Mutations in an antibody Fv directed at a bacterial DUF2924 domain-containing protein

The target was a DUF2924 domain-containing protein from bacteria.

Target sequence: MIETHQGRKMMTHSEAVRMVRGKRNAERRKVGNNTYAEILSDGSVGIMLHSTYVVKIHEDGTYTLNSGGWQTLTTKDRINQYSPRYVFQKNYEWFVKINDKPYPFLDGMVVS

Starting Fv, numbered sequentially along each chain: VH: EVQLQQSGPELVKPGASVKMSCKASGYTFTHYAIHWVKQKPGQGLEWIGYILPKVGLAKYNEKFKGKATLTSDKSSSTAYMELSSLASEDSAVYYCARFKNNGGFAYWGQGTLVTVSA VL: NIMMTQSPSSLAVSAGEKVTMSCKSSQSRKLKQNLKGSFAWYQQKPGQSPKLLIYWASKRDSGVPDRFTGSGSGTDFTLTISSVQAEDLAVYYCHQHLKGTTFGGGTKLEIK

This is the structural model for those sequences.
Amino acid sequence: MIETHQGRKMMTHSEAVRMVRGKRNAERRKVGNNTYAEILSDGSVGIMLHSTYVVKIHEDGTYTLNSGGWQTLTTKDRINQYSPRYVFQKNYEWFVKINDKPYPFLDGMVVS
Amino acid sequence: EVQLQQSGPELVKPGASVKMSCKASGYTFTHYAIHWVKQKPGQGLEWIGYILPKVGLAKYNEKFKGKATLTSDKSSSTAYMELSSLASEDSAVYYCARFKNNGGFAYWGQGTLVTVSA
Amino acid sequence: NIMMTQSPSSLAVSAGEKVTMSCKSSQSRKLKQNLKGSFAWYQQKPGQSPKLLIYWASKRDSGVPDRFTGSGSGTDFTLTISSVQAEDLAVYYCHQHLKGTTFGGGTKLEIK
């Protein structure tokens, strides 16, 4: 399966900041099961699954992806909710689809 | 090229306030936070906080809440830090710095020396 | 919060020698997280601003010579200079930005 997020509208940094702050000016907000959005000390908005920031949303429109060493179905699902590029598994290895071409998934990779 | 140009040194008396600037160039100012870092003479680096120019949000190290106030002016691509109620422990060089998205502070200003003297 | 302890605090070596310095994080049991994706090393020469050397624990910033090698994961990190040169006279700082932003106390390197 080689599906991409091409053409899909992803949450921007400004939108993420507003969503996290809400009416109470919070710095952290639950966005799903074991999943929080947090305004981080590096200026990004991090999507935390359990204790791992699996996506960081940056002001310049880029995104940092990270499995934290946990390449599970849940982790992949949470990354795909916030990543502009589709993460998929083939032969027990993770890949990222960019312009219809698969690349190996690497923790810390930056996508747009 | 990315550059952060800071305002000149300040000599101030205890109890006063000082406001310093960090003028950014060579990139889209609203795309990156501007961070501030303190370094006392002969000592290490201490993070103060950041300002997000696009949304106008400041985040502070708890130690510096009430001491530092971070603002920015998008039209001049300039970030500001004001230090209030100055005391001798506030004598330091203050840097502004910017992250690169995939790693740490890649860009630093030249620093602003603040000297608090009776 | 995450505290960073560097060792040694200072050392002096002859040009051409190998130098290894350490940075260890002090985390509570609840915050026991891998800092690799949020870990950096800086060089600060006398009278200058800090300069980024290594990010993501092991990736060299642009223009950083190959003699600088970062390694480690989890809570323990190492900066190695394989053949020290006179221009490497500096204080070296480690830095984490996962939870807050914390710098180590520095390792001062002198060349004899």

All structures, and all gains or losses in binding, were computed rather than measured.

(1) The first variant carried aspartate in place of light-chain His97, which grazed target Ser41, Asp42 and Lys56. It was predicted to associate as readily as the starting design, which remained the incumbent. The aspartate's backbone hydrogen-bonded to target Ser41, but its negative charge lay near target Asp42, perhaps cancelling any benefit.

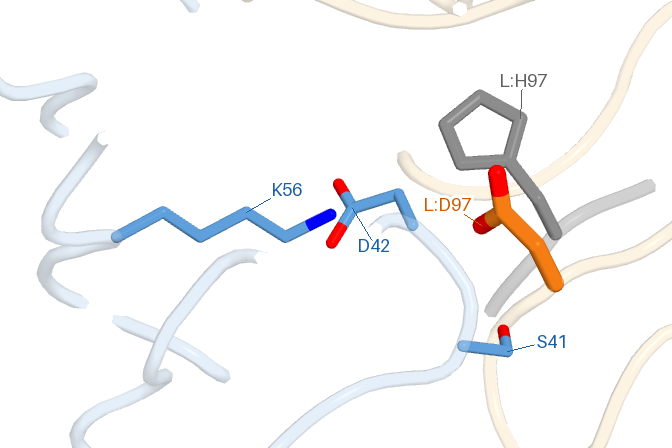
Aspartate in place of light-chain His97 near target Ser41, Asp42 and Lys56, with the old side chain gray, the new one orange and target residues blue. Here and below, any dashes link polar atoms that lie close in one sampled model; the description keeps to bonds found in a majority of the models.

(2) With tyrosine in place of the same light-chain His97, the modelled complex was tighter, and this variant became the incumbent. The tyrosine only grazed the same target residues. Heavy-chain Asn101 gained a backbone hydrogen bond to target Thr64, and light-chain Trp56 met target Asn66, but both had also happened with aspartate, so the contacts did not explain the gain.

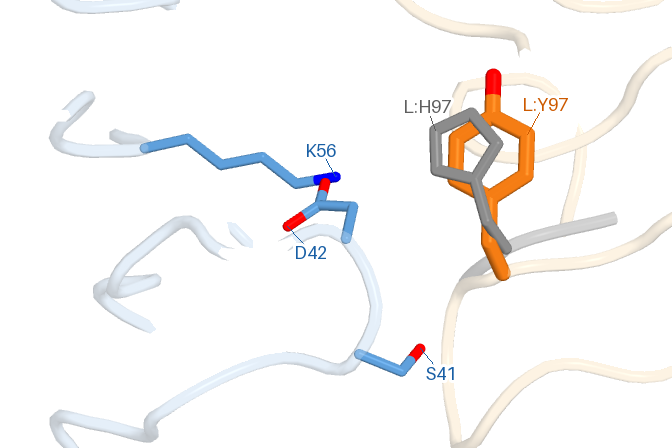
Tyrosine in place of light-chain His97, with target Ser41, Asp42 and Lys56.

(3) Histidine was tested in place of heavy-chain Tyr50, which hydrogen-bonded to the backbone of target Leu40 and lay against target Ser41 and Gly43. The model suggested that this greatly hindered recognition, and it gave no reliable binding orientation. The shorter histidine probably could not both reach that backbone and cover the adjoining loop.

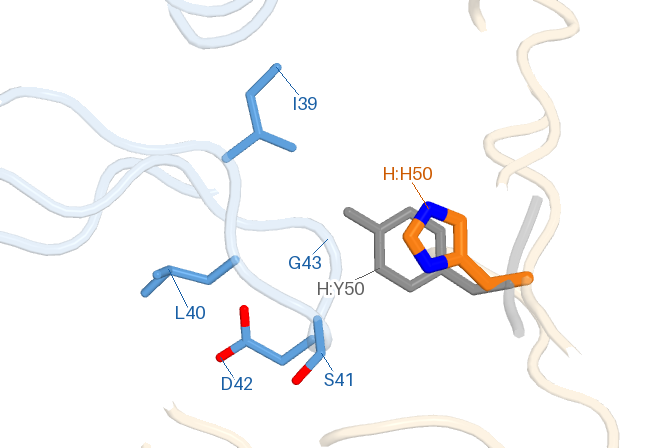
Histidine in place of heavy-chain Tyr50, beside target Ile39 through Gly43.

(4) This variant combined heavy-chain asparagine in place of Tyr32, valine in place of Tyr50 and tyrosine in place of Lys59. Tyr32 had hydrogen-bonded to target Glu59 and Asp60, Tyr50 had bonded to target Leu40, and Lys59 had formed a salt bridge with target Glu27. The predicted hold on the target loosened sharply, and the Fv could not be placed with confidence. Any of these polar anchors might have accounted for the loss.

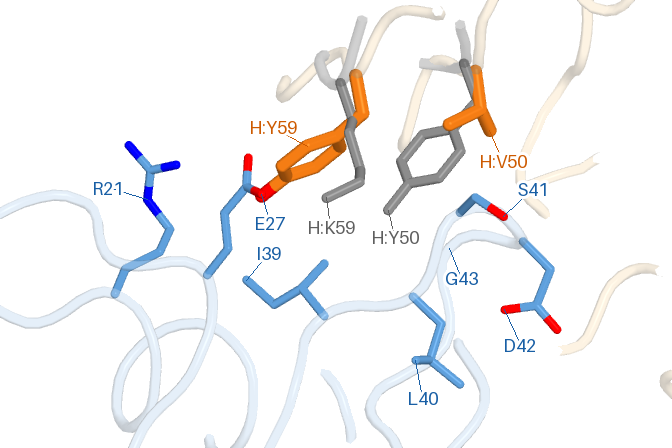
Heavy-chain tyrosine in place of Lys59 and valine in place of Tyr50, with target Arg21, Glu27 and Ile39 through Gly43.

(5) Histidine was introduced in place of light-chain Gly100, whose backbone hydrogen-bonded to target Ser41. The variant was predicted to associate about as readily as the incumbent and was not kept. The histidine merely brushed target Ser41, while heavy-chain Tyr32 settled against target Asp60. The position apparently had room for a side chain.

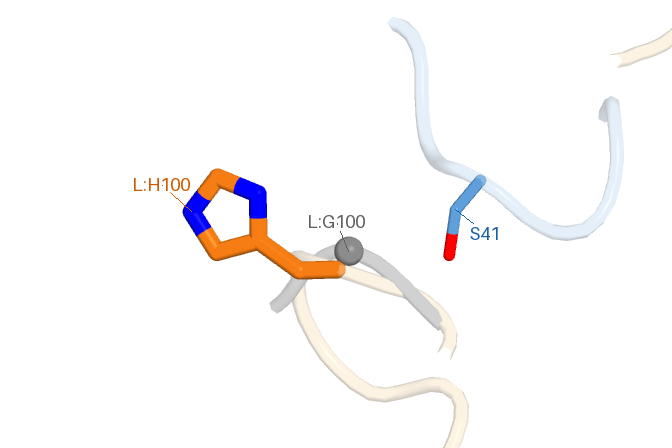
Histidine in place of light-chain Gly100, next to target Ser41.

(6) The heavy chain received asparagine in place of Lys54, arginine in place of Val55 and serine in place of Asn101. Lys54 had skimmed target Ser14 and Glu59, Val55 had rested on target Ser14, and Asn101 had hydrogen-bonded to target His58, Asp60, Thr62 and Thr64. The computed complex was far weaker and its geometry uncertain. A charge at position 55 or the shorter reach of serine could have been responsible.

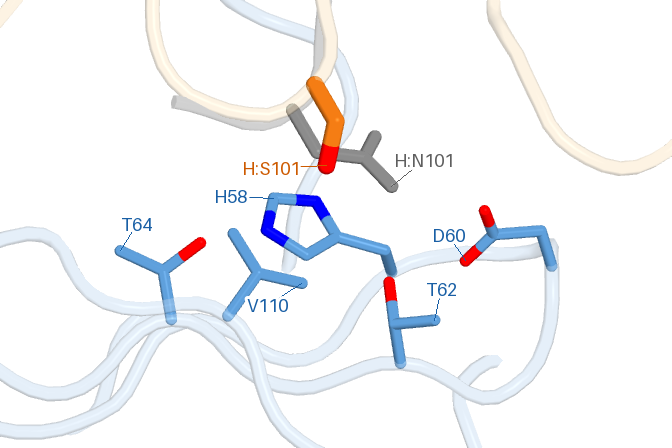
Serine in place of heavy-chain Asn101, superimposed on the incumbent's pose, with target His58, Asp60, Thr62, Thr64 and Val110.

(7) Phenylalanine was tested in place of light-chain Leu31, which had no consistent target contact. The model suggested that recognition was essentially unaffected, and the incumbent stood. The ring reached target Ser51, a small polar residue that probably offered it little nonpolar surface.

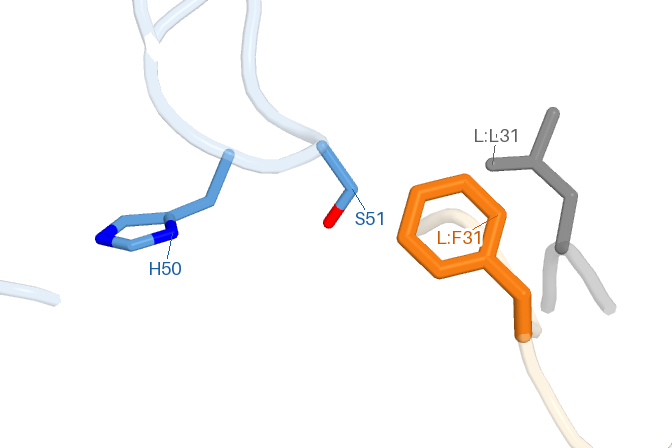
Phenylalanine in place of light-chain Leu31, near target His50 and Ser51.

(8) With valine in place of heavy-chain Lys59, the salt-bridge partner of target Glu27, the predicted hold loosened greatly. No dependable arrangement of the complex emerged. Valine lacked both the charge and the length to reach the glutamate, and this lone mutation implied that the pairing was important.

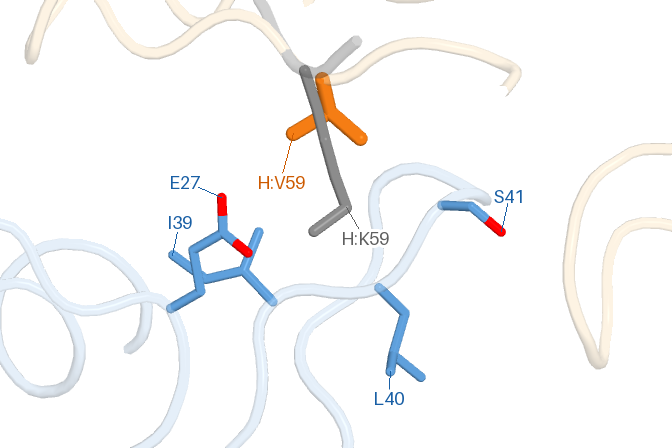
Valine in place of heavy-chain Lys59, with target Glu27, Ile39, Leu40 and Ser41.

(9) Threonine was put in place of heavy-chain Val55, which rested on target Ser14. The variant was predicted to associate far less readily, and its position on the target was unresolved. Because threonine nearly matches valine in shape, the likely cause was a hydroxyl where the target helix favored a nonpolar group.

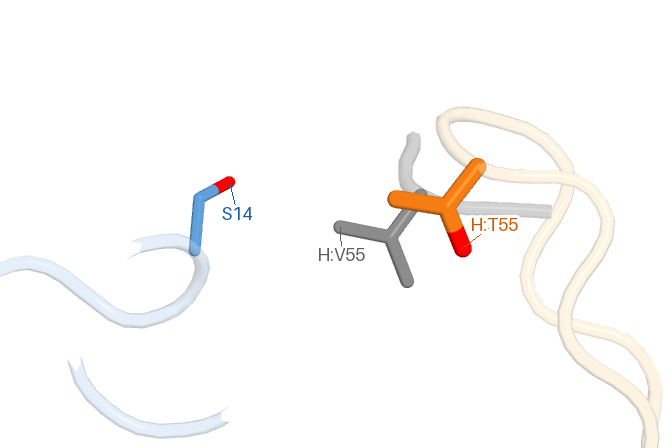
Threonine in place of heavy-chain Val55, next to target Ser14.

(10) The light chain received alanine in place of Asn34, arginine in place of Lys99 and valine in place of Gly100. Asn34 had made no lasting contact, Lys99 had formed a salt bridge with target Glu38, and Gly100 had bonded to target Ser41. The modelled complex was tighter, and the variant became the incumbent. The alanine packed against target Tyr53, the arginine kept the salt bridge despite nearing the like charge of target Arg28, and the valine kept the backbone bond. Light-chain Leu98 gained backbone hydrogen bonds to target Ser41, although heavy-chain Leu57 left target Ile39. A better-seated CDR-L3 loop may have helped, but no single mutation could be credited.

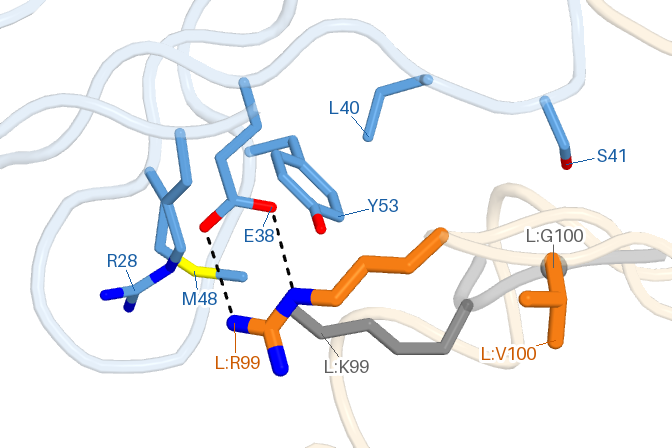
Light-chain arginine in place of Lys99 and valine in place of Gly100, with target Arg28, Glu38, Leu40, Ser41, Met48 and Tyr53.

(11) Glutamate was tested in place of heavy-chain Tyr32, which hydrogen-bonded to target Asp60 and, through its backbone, to target Glu59. The model suggested that this hindered recognition, and it was dropped. The backbone bond survived, but the bond to Asp60 gave way to neighboring negative charges, which probably repelled each other.

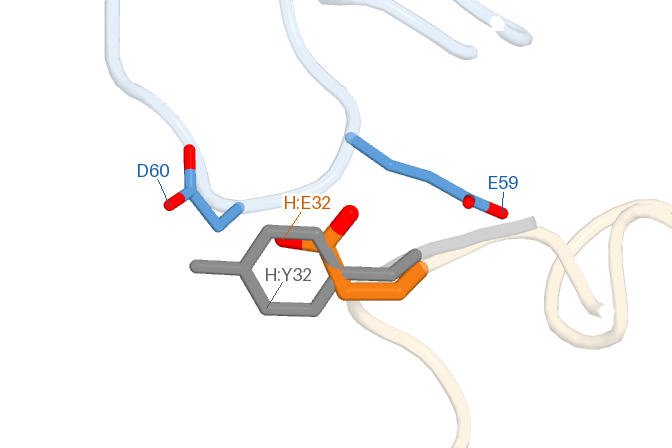
Glutamate in place of heavy-chain Tyr32, with target Glu59 and Asp60.

(12) This variant had glycine in place of heavy-chain His35, aspartate in place of heavy-chain Lys59 and proline in place of light-chain Arg99. The original residues had, respectively, packed against target Asp42 and paired with target Glu27 and Glu38. The predicted hold loosened drastically, leaving no credible binding mode. Neither salt bridge was still possible, and the loss of Lys59 might have sufficed, as in variant 8.

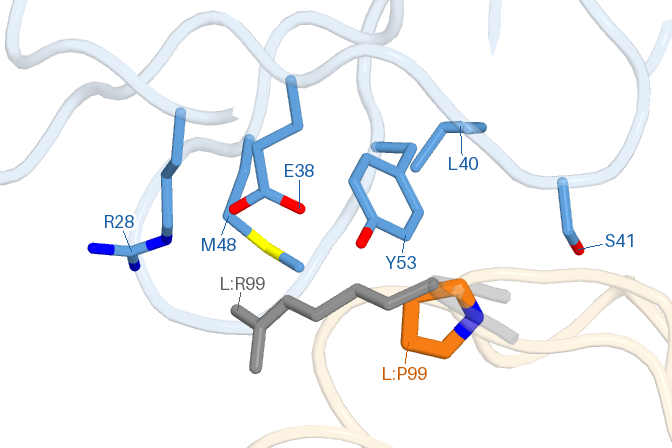
Proline in place of light-chain Arg99, superimposed on the incumbent's pose, with target Arg28, Glu38, Leu40, Ser41, Met48 and Tyr53.

(13) Serine was introduced in place of light-chain Thr101, which hydrogen-bonded to target Ser41. The variant was predicted to associate more readily and became the incumbent. The serine only brushed Ser41, and heavy-chain Leu57 returned to target Ile39. These contacts gave no clear reason for the improvement.

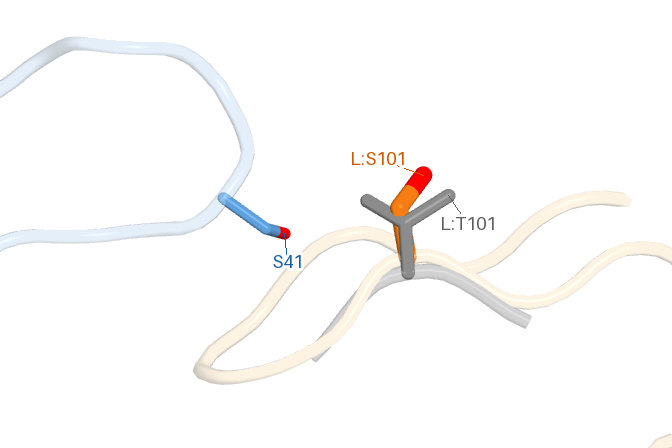
Serine in place of light-chain Thr101, next to target Ser41.

(14) The mutations were tyrosine in place of heavy-chain Leu52, isoleucine in place of heavy-chain Val55 and aspartate in place of light-chain Leu98. Leu52 had touched target His13, Gly43 and Glu59, Val55 had touched target Ser14, and Leu98 had covered target Tyr53 while bonding to target Ser41. The computed complex was much weaker. The tyrosine lost target Gly43, the isoleucine shifted to target Val17, and the aspartate kept its backbone bonds but left target Tyr53. Light-chain Val100 also lost its bond to target Ser41. Added bulk on the heavy chain or lost nonpolar packing on the light chain may have unseated the Fv.

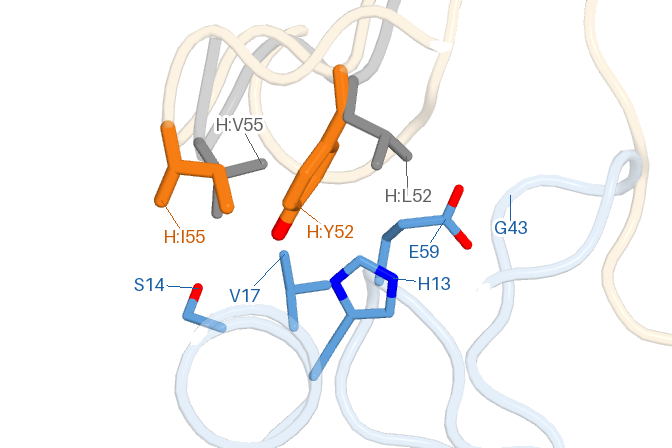
Heavy-chain tyrosine in place of Leu52 and isoleucine in place of Val55, with target His13, Ser14, Val17, Gly43 and Glu59.

(15) The heavy chain received asparagine in place of His31, leucine in place of Val55 and threonine in place of Asn101. His31 had lain against target Asp60, Val55 against target Ser14, and Asn101 had bonded to target His58, Asp60, Thr62 and Thr64. The model suggested that the combination enhanced recognition, making it the incumbent. Asn31 added a backbone-to-backbone hydrogen bond with target Asp60, and Leu55 spanned target Ser14 and Val17. Thr101 retained only the bond to target Asp60 and packing against target His58, but heavy-chain Asn102 and Lys54 now bonded to target Thr64 and the target Glu59 backbone, respectively. Together these gains apparently outweighed the lost bonds and reduced packing by heavy-chain Leu52 and Leu57.

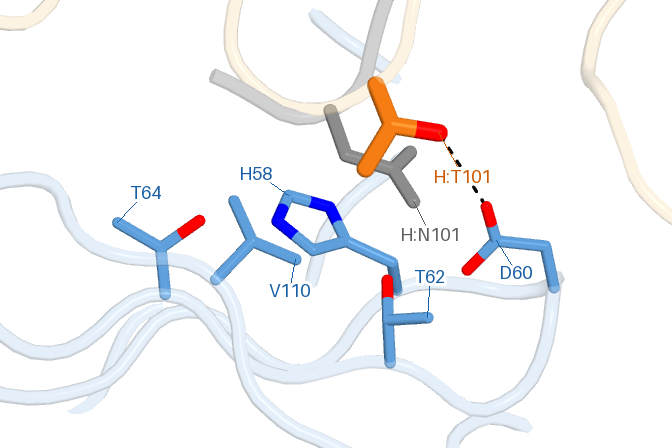
Threonine in place of heavy-chain Asn101, with target His58, Asp60, Thr62, Thr64 and Val110.

(16) With histidine restored in place of light-chain Tyr97, which by then packed against target Asp42, the predicted hold was about unchanged, and the tyrosine stayed. Histidine made the same contact, although light-chain Trp56 lost target Asp107. Either ring seemed adequate in this background.

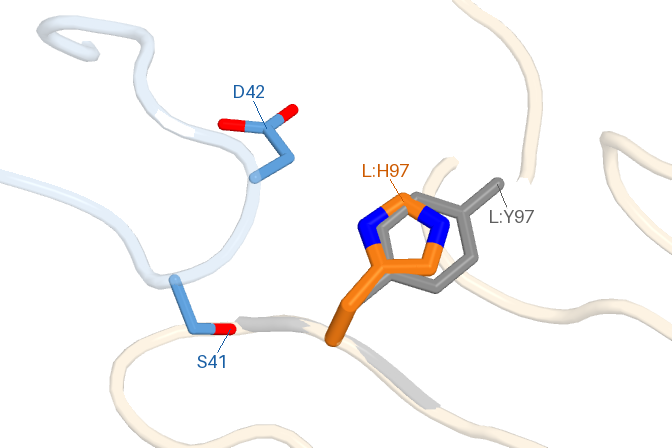
Histidine in place of light-chain Tyr97, with target Ser41 and Asp42.

(17) The heavy chain received aspartate in place of Tyr50, serine in place of Pro53 and tyrosine in place of Phe99. Tyr50 had engaged target Leu40, Ser41 and Gly43, Pro53 had grazed target Glu59, and Phe99 had lain against target Asp42. The variant was predicted to associate less readily and was discarded. The new tyrosine kept its contact, but the aspartate scarcely reached target Ser41 and the serine made no stable contact. Heavy-chain His35, Trp47 and Leu52 also lost packing. Removal of Tyr50 was a plausible cause, given variant 3, but was not isolated here.

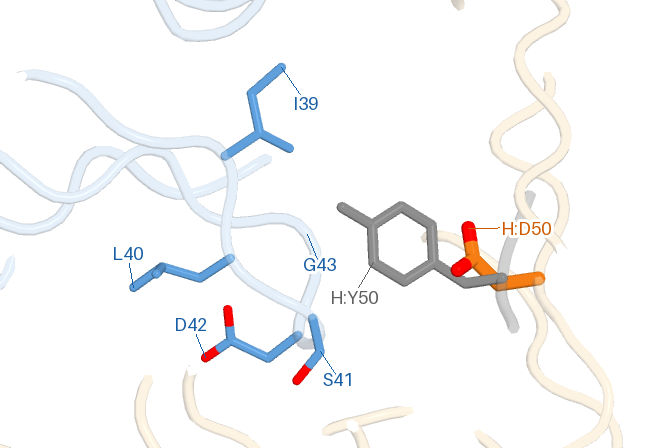
Aspartate in place of heavy-chain Tyr50, beside target Ile39 through Gly43.

Variant 15 was the best overall, with a confidently modelled interface and far better predicted binding than the starting design. It carried heavy-chain Asn31, Leu55 and Thr101, and light-chain Ala34, Tyr97, Arg99, Val100 and Ser101.

Final Fv: VH: EVQLQQSGPELVKPGASVKMSCKASGYTFTNYAIHWVKQKPGQGLEWIGYILPKLGLAKYNEKFKGKATLTSDKSSSTAYMELSSLASEDSAVYYCARFKTNGGFAYWGQGTLVTVSA VL: NIMMTQSPSSLAVSAGEKVTMSCKSSQSRKLKQALKGSFAWYQQKPGQSPKLLIYWASKRDSGVPDRFTGSGSGTDFTLTISSVQAEDLAVYYCHQYLRVSTFGGGTKLEIK

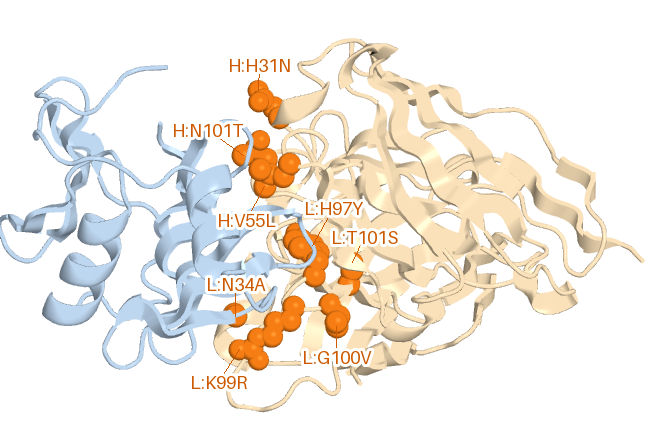
The final complex, with the target pale blue, the Fv pale orange and side chains that differ from the start as orange spheres.

The predictions favored a binder that enclosed the target's Ser41–Asp42 loop with the rings of heavy-chain His35, Trp47, Tyr50 and Phe99 and light-chain Tyr97, and with backbone hydrogen bonds from CDR-L3. Heavy-chain position 50 needed tyrosine, which reached the target Leu40 backbone, and heavy-chain position 59 needed a long, positive side chain for target Glu27. Light-chain position 99 offered a similar charge to target Glu38. Nonpolar residues suited the target's Ser14–Val17 helix (heavy-chain Leu55) and target Tyr53 (light-chain Ala34 and Leu98), while neutral hydrogen-bonding residues suited target Asp60 (heavy-chain Asn31, Tyr32 and Thr101). The predictions argued against replacing heavy-chain Tyr50 or Lys59, putting a polar residue at heavy-chain position 55, or bringing a negative charge close to target Asp60.